# Refining a minibinder against a Burkholderia BON domain-containing protein

The target is a BON domain-containing protein from Burkholderia: MKSDATLGRDVEQELSRDPAGAAIAIEAADGVVTLTGTVDSMAERRAACGAAWSVKGVREVVDRLTVS

The starting binder is: QNLKLDFKALGASAKDLNKLSQKLFNKIIRKFKKARKKKKFKPQQEEQALYAIANDAFQEYAEQNGGPMRKYAKPFRAVIKLAKKAL

All structures and effects on binding described here are computed predictions, not measurements.

## Helix 3 and the surface around target Glu14

The first candidate has serine in place of binder Glu47 and methionine in place of Gln48. With these edits, it is predicted to match the reference, meaning the best design so far, here the starting binder. Ser47 gives up a salt bridge to target Arg17 but escapes the like charge of target Glu14, changes that may cancel. Met48 still rests against target Asp18 and Ala47, although the hydrogen bond to Asp18 is gone. Neither edit is kept, since only an improvement replaces the reference.

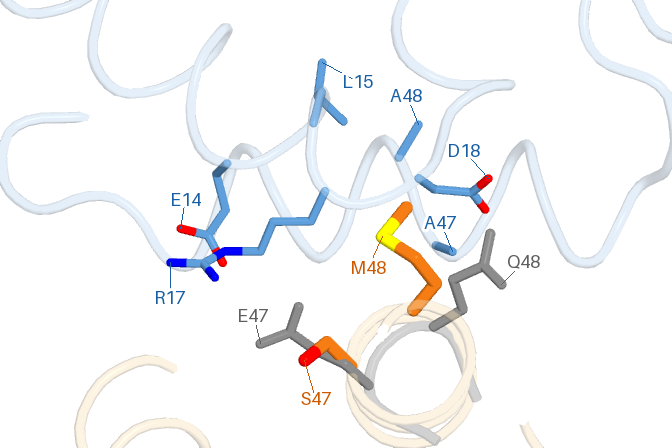
Binder Ser47 and Met48 near target Glu14, Arg17 and Asp18, with old side chains gray, new ones orange and target residues blue. In every panel, a dashed line is a polar contact in that particular model; the description keeps to bonds found in a majority of the models.

Carrying phenylalanine in place of Tyr51 and leucine in place of Ala52, the binder is expected to attach less firmly. Phe51 covers the same surface as tyrosine but cannot hydrogen-bond to target Glu14 and Ser54. That loss may outweigh the added contact between Leu52 and target Ala43, though the bulkier leucine could share the blame.

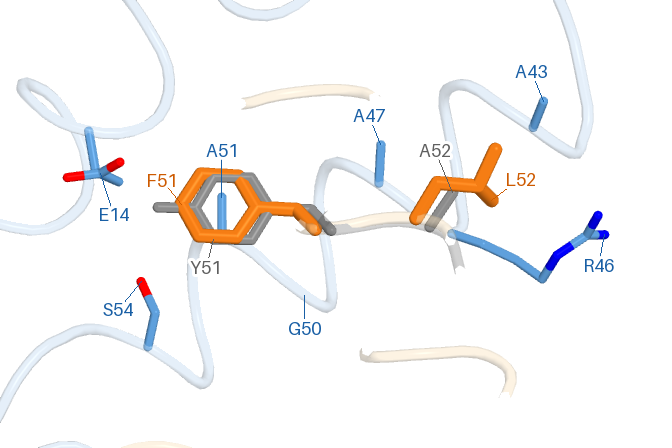
Binder Phe51 and Leu52 with target Glu14, Ala43, Ala47 and Ser54.

If asparagine is put in place of Glu47 and aspartate in place of Tyr51, the binder is predicted to bind far worse. No reliable complex emerges. Aspartate removes the ring that lies across target Ala47, Gly50 and Ala51, and probably sets a negative charge against target Glu14.

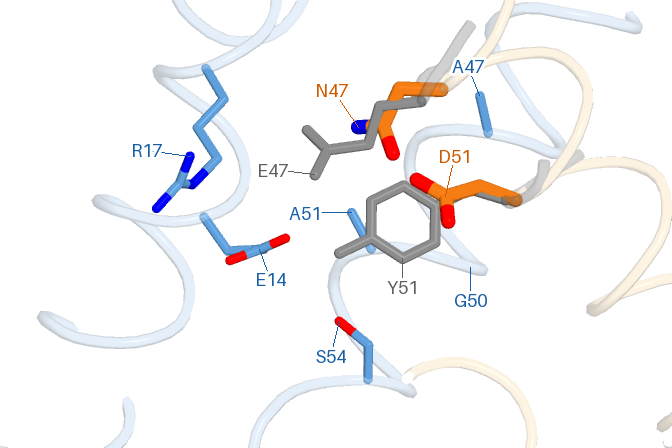
Binder Asn47 and Asp51 with target Glu14, Arg17, Gly50 and Ser54.

## Helices 3 and 4 along the target helix

Per the model, aspartate in place of binder Tyr51 with lysine in place of Phe76 probably lowers affinity sharply. The candidate cannot be placed on the target with confidence. In the reference, both rings lie against target Gly50 and Ser54, small residues that seem better suited to flat aromatic partners than to charged ones.

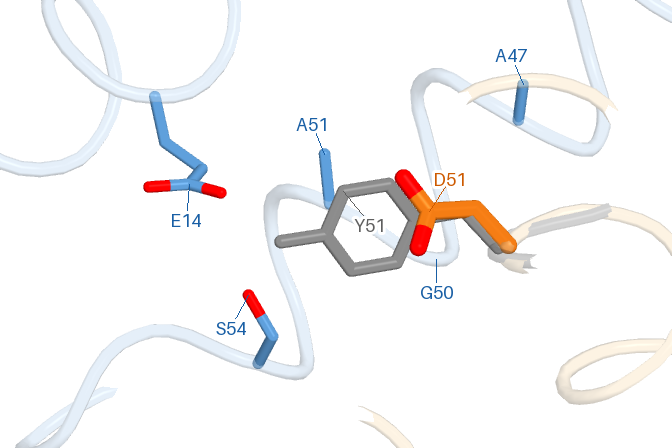
Binder Asp51, overlaid on the reference pose, near target Glu14, Gly50 and Ser54.

Introduced into the binder, tyrosine in place of Ala52 and leucine in place of Arg77 give a predicted affinity that is severely compromised. The bound arrangement is uncertain. Tyrosine may crowd target Arg46 and Ala47, while leucine cannot reproduce the arginine's hydrogen bond to the backbone of target Val58.

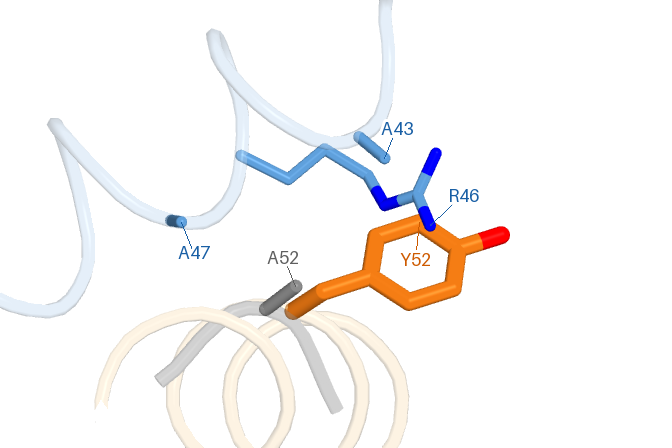
Binder Tyr52, overlaid on the reference pose, near target Ala43, Arg46 and Ala47.

For the candidate with arginine in place of Gln44 and proline in place of Phe76, affinity is estimated to be far lower than the reference's. No convincing binding mode is found. Binder Gln44, in a loop, only grazes target Arg17, so proline is the likelier cause: it removes a ring from target Gly50, Trp53 and Ser54 and may distort helix 4.

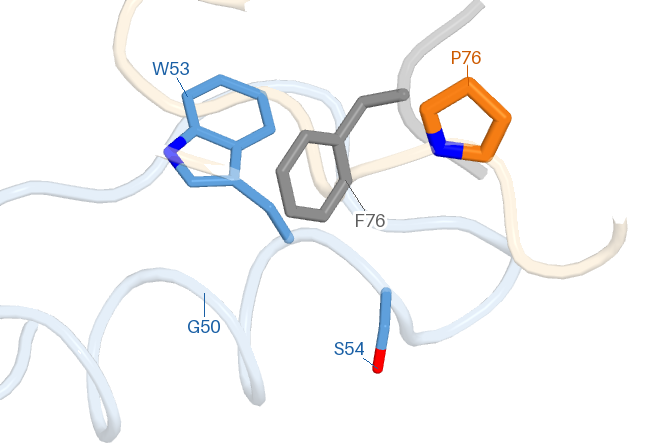
Binder Pro76, overlaid on the reference pose, near target Gly50, Trp53 and Ser54.

With phenylalanine in place of Arg70 and arginine in place of Lys84, the binder is predicted to underperform the reference. Phe70 touches target Arg59 but gives up contact with target Trp53 and the salt bridge to Glu60. Arg84 still pairs with target Glu14, yet lies near the positive target Arg17. Binder Tyr51 and Arg77 also lose hydrogen bonds, so the cost may be spread across the interface.

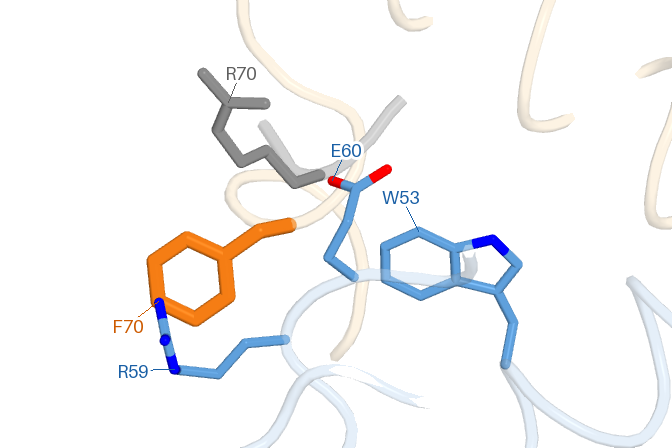
Binder Phe70 with target Trp53, Arg59 and Glu60.

Carrying tyrosine in place of both Gln48 and Ala52, the binder is expected to hold the target less firmly. It shifts position, with Tyr48 hydrogen-bonding to target Glu14 instead of Asp18, and Tyr52 meeting target Arg46 and Cys49. Binder Tyr51 loses its own bond to Glu14, and binder Glu47 its salt bridge to target Arg17. The added rings apparently fit only at the expense of existing contacts.

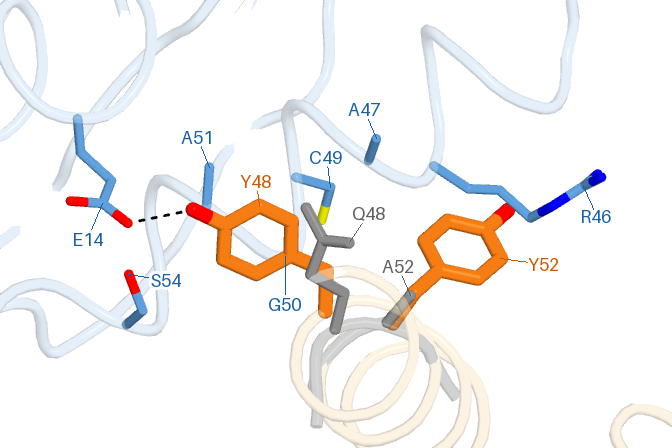
Binder Tyr48 and Tyr52 near target Glu14, Arg46 and Cys49, with the old binder overlaid on the new pose.

If arginine is put in place of Glu47 and leucine in place of Gln48, the binder is predicted to bind better. Arg47 forms salt bridges with target Glu14 and Asp18, which plausibly outweigh the like charge of target Arg17 beside it. Leu48 gives up the hydrogen bond to Asp18 and lies against the nonpolar target Ala43 and Ala47. Elsewhere, binder Ile80 reaches target Ser54. Both edits enter the new reference, their separate shares unknown.

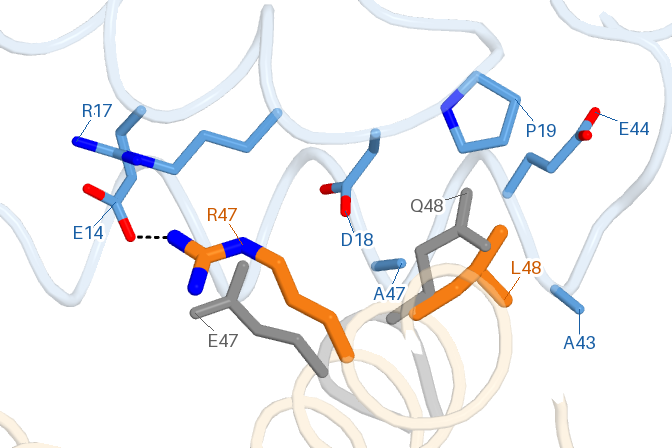
Binder Arg47 and Leu48 with target Glu14, Arg17, Asp18, Ala43 and Ala47.

## The patch around target Gly50, Trp53 and Ser54

According to the model, tyrosine in place of binder Asn55 with serine in place of Ile80 probably weakens binding greatly. No dependable structure of the complex results. Asn55 sits against target Arg46, Cys49 and Gly50, where a ring may not fit, and serine probably loses the isoleucine's contact with target Ser54.

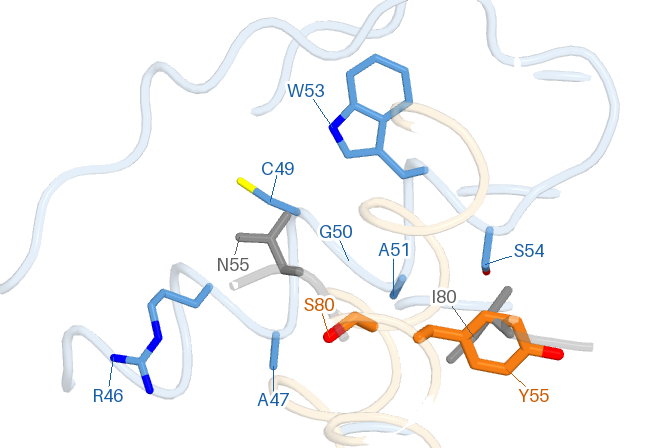
Binder Tyr55 and Ser80, overlaid on the reference pose, near target Arg46, Gly50 and Ser54.

Built into the binder, glutamate in place of Ala73 and serine in place of Phe76 give a much reduced computed affinity. The candidate finds no well-defined position. Both original side chains touch target Trp53, whose broad indole ring is presumably poorly served by a carboxylate and a small hydroxyl group.

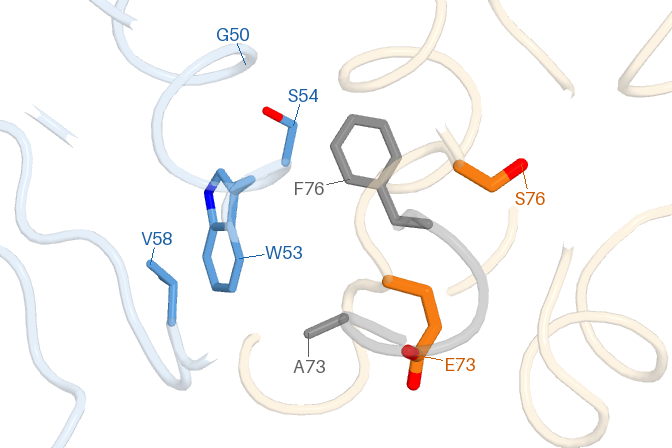
Binder Glu73 and Ser76, overlaid on the reference pose, near target Trp53 and Ser54.

The candidate with serine in place of Tyr51 and isoleucine in place of Phe58 has an estimated affinity far below the reference's. Its placement is unresolved. Serine is probably too short to span target Glu14 and Ser54 or to cover Gly50 as tyrosine does, and isoleucine removes an aromatic partner of target Trp53.

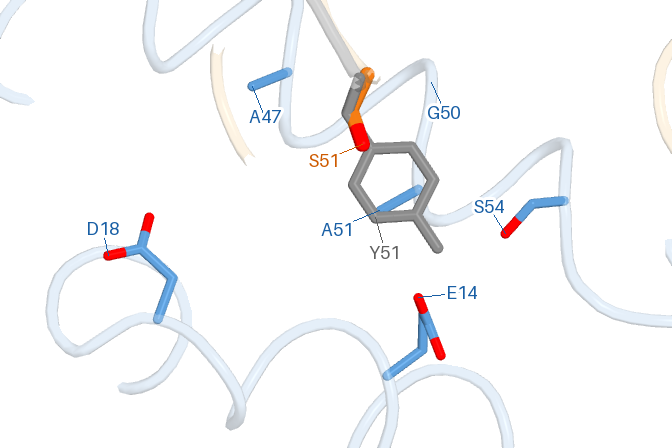
Binder Ser51 with target Glu14, Gly50 and Ser54.

With serine in place of Pro43 and tyrosine in place of Phe76, the binder is predicted to outperform the reference. Tyr76 keeps a ring against target Trp53 and Ser54, and now touches target Gly50 and hydrogen-bonds to its backbone. That bond is a plausible source of the gain. Binder position 43 makes no lasting contact before or after, but an effect through its loop cannot be excluded. Both edits are carried forward.

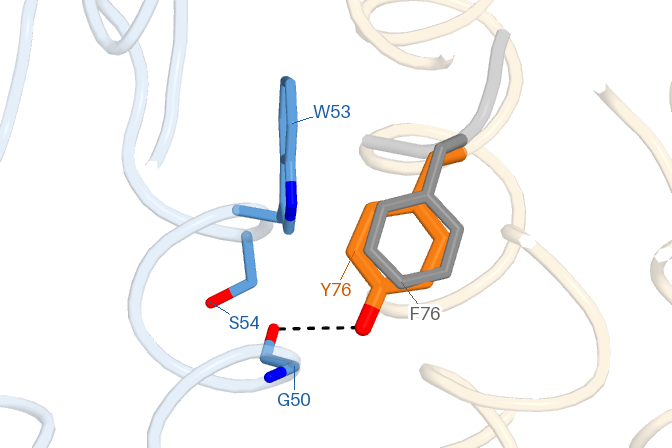
Binder Tyr76 with target Gly50, Trp53 and Ser54.

## The rim and the scaffold behind it

Carrying glutamate in place of Asp56 and alanine in place of Arg77, the binder is expected to attach less firmly. Glu56 keeps the charge but loses the salt bridge to target Arg46, suggesting that side-chain length matters here. Ala77 still touches target Ser54 but no longer reaches target Lys56. Either loss could account for the result.

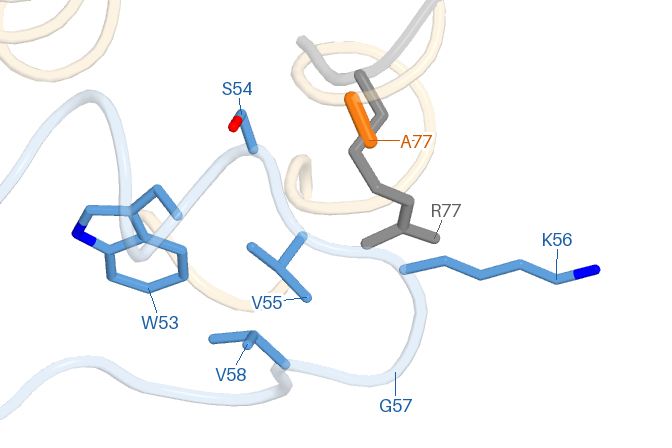
Binder Ala77 with target Ser54, Lys56 and Val58.

If lysine is put in place of Asp16 and phenylalanine in place of Tyr61, the binder is predicted to bind better. Neither position, in helices 1 and 3 respectively, steadily touches the target, so direct contacts do not explain the gain. A small repositioning may contribute: binder Phe41 meets target Ala43, binder Leu48 moves from Ala43 to target Glu44, and binder Arg77 regains its hydrogen bond to the backbone of target Val58. This candidate becomes the reference.

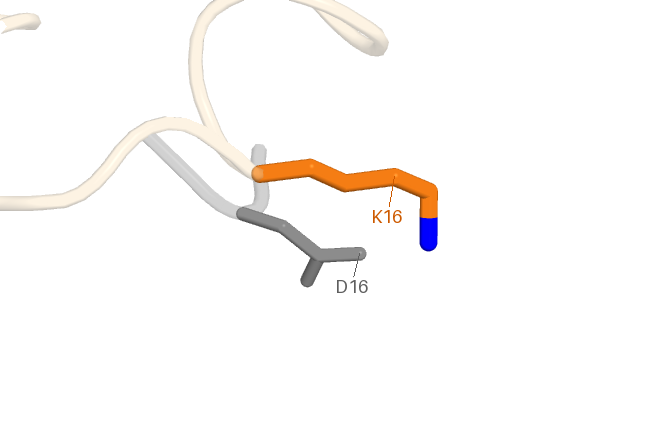
Lysine in place of binder Asp16, with no target residue near enough to draw.

Per the model, leucine in place of binder Lys40 with isoleucine in place of Leu87 probably leaves affinity about the same. Both are loop positions without persistent target contacts in either form, which fits the neutral result. The reference stands.

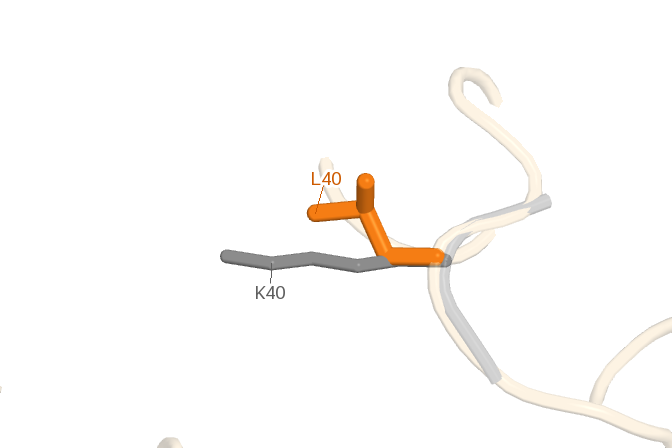
Leucine in place of binder Lys40, with no target residue in drawing range.

Introduced into helix 4, aspartate in place of Pro75 and alanine in place of Leu82 give a predicted affinity that is essentially conserved. Neither position engages the target. Binder Leu48 returns to target Ala43 as binder Phe41 leaves it, apparently at little cost. The edits are not kept.

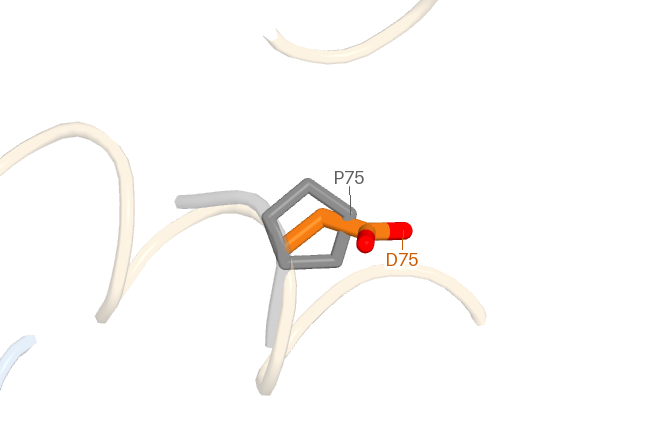
Aspartate in place of binder Pro75, with no target residue close enough to show.

For the candidate with glycine in place of Ala54 and aspartate in place of Lys74, affinity is estimated to be close to the reference's. These binder positions lie on helices 3 and 4 without making regular target contacts. Binder Tyr51 gains packing against target Glu14 while binder Ile80 leaves target Ser54, perhaps an even exchange. The reference is unchanged.

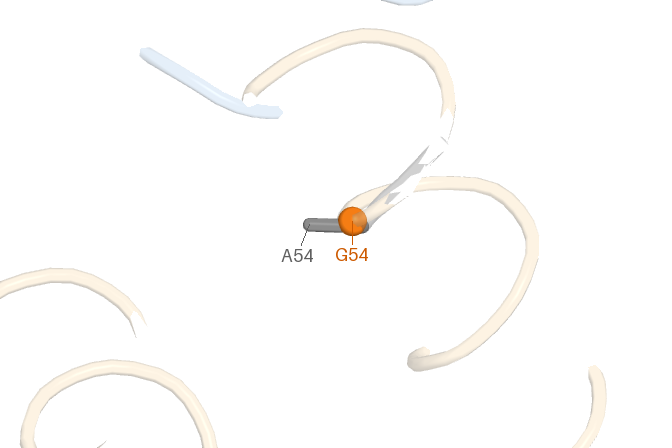
Glycine in place of binder Ala54, with no target residue near enough to draw.

With phenylalanine in place of Met69 and serine in place of Lys84, the binder is predicted to fall far short of the reference. Phe69 still touches target Trp53, but Ser84 loses the salt bridge to target Glu14. Binder Arg47 also loses its bridge to Glu14, and binder Tyr51 separates from target Ser54. Lys84 may help hold this network together, although the ring at 69 could also disturb the fit. Both edits are discarded.

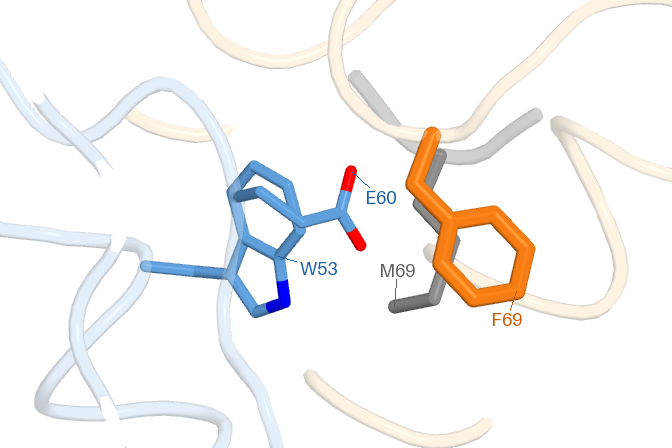
Binder Phe69 with target Trp53 and Glu60.

## The interface as a whole

The best design carries Lys16, Ser43, Arg47, Leu48, Phe61 and Tyr76. Its interface is confidently modelled, and it is predicted to bind far better than the starting binder.

Its sequence is: QNLKLDFKALGASAKKLNKLSQKLFNKIIRKFKKARKKKKFKSQQERLALYAIANDAFQEFAEQNGGPMRKYAKPYRAVIKLAKKAL

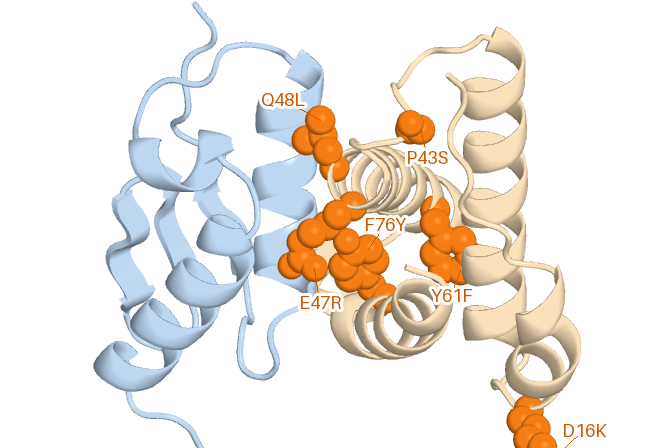
The final complex, with the target pale blue, the binder pale orange and side chains that differ from the start as orange spheres.

The predictions favor aromatic rings over the small side chains around target Gly50 and Ser54. Tyrosine suits binder positions 51 and 76, hydrogen-bonding to target Glu14 and Ser54 from the first and to the Gly50 backbone from the second. Next to them, the nonpolar binder residues Phe58, Met69 and Ala73 surround target Trp53, while binder Leu48 and the compact Ala52 and Asn55 follow the target helix from Ala43 to Gly50.

Around this center, the favored designs complement the target's charges. Binder Arg47 pairs with target Glu14 and Asp18, binder Lys84 with target Glu14, binder Asp56 with target Arg46, and binder Arg70 with target Glu60. The long binder Arg77 reaches the target loop from Val55 to Val58.

Because the edits come in pairs, the preference at any single position is an inference. With that caution, the predictions argue against small or charged residues at binder positions 51 and 76, proline at 76, bulk at 52 or 55, a charge at 73, and edits that break the salt bridges made from 56, 70 or 84.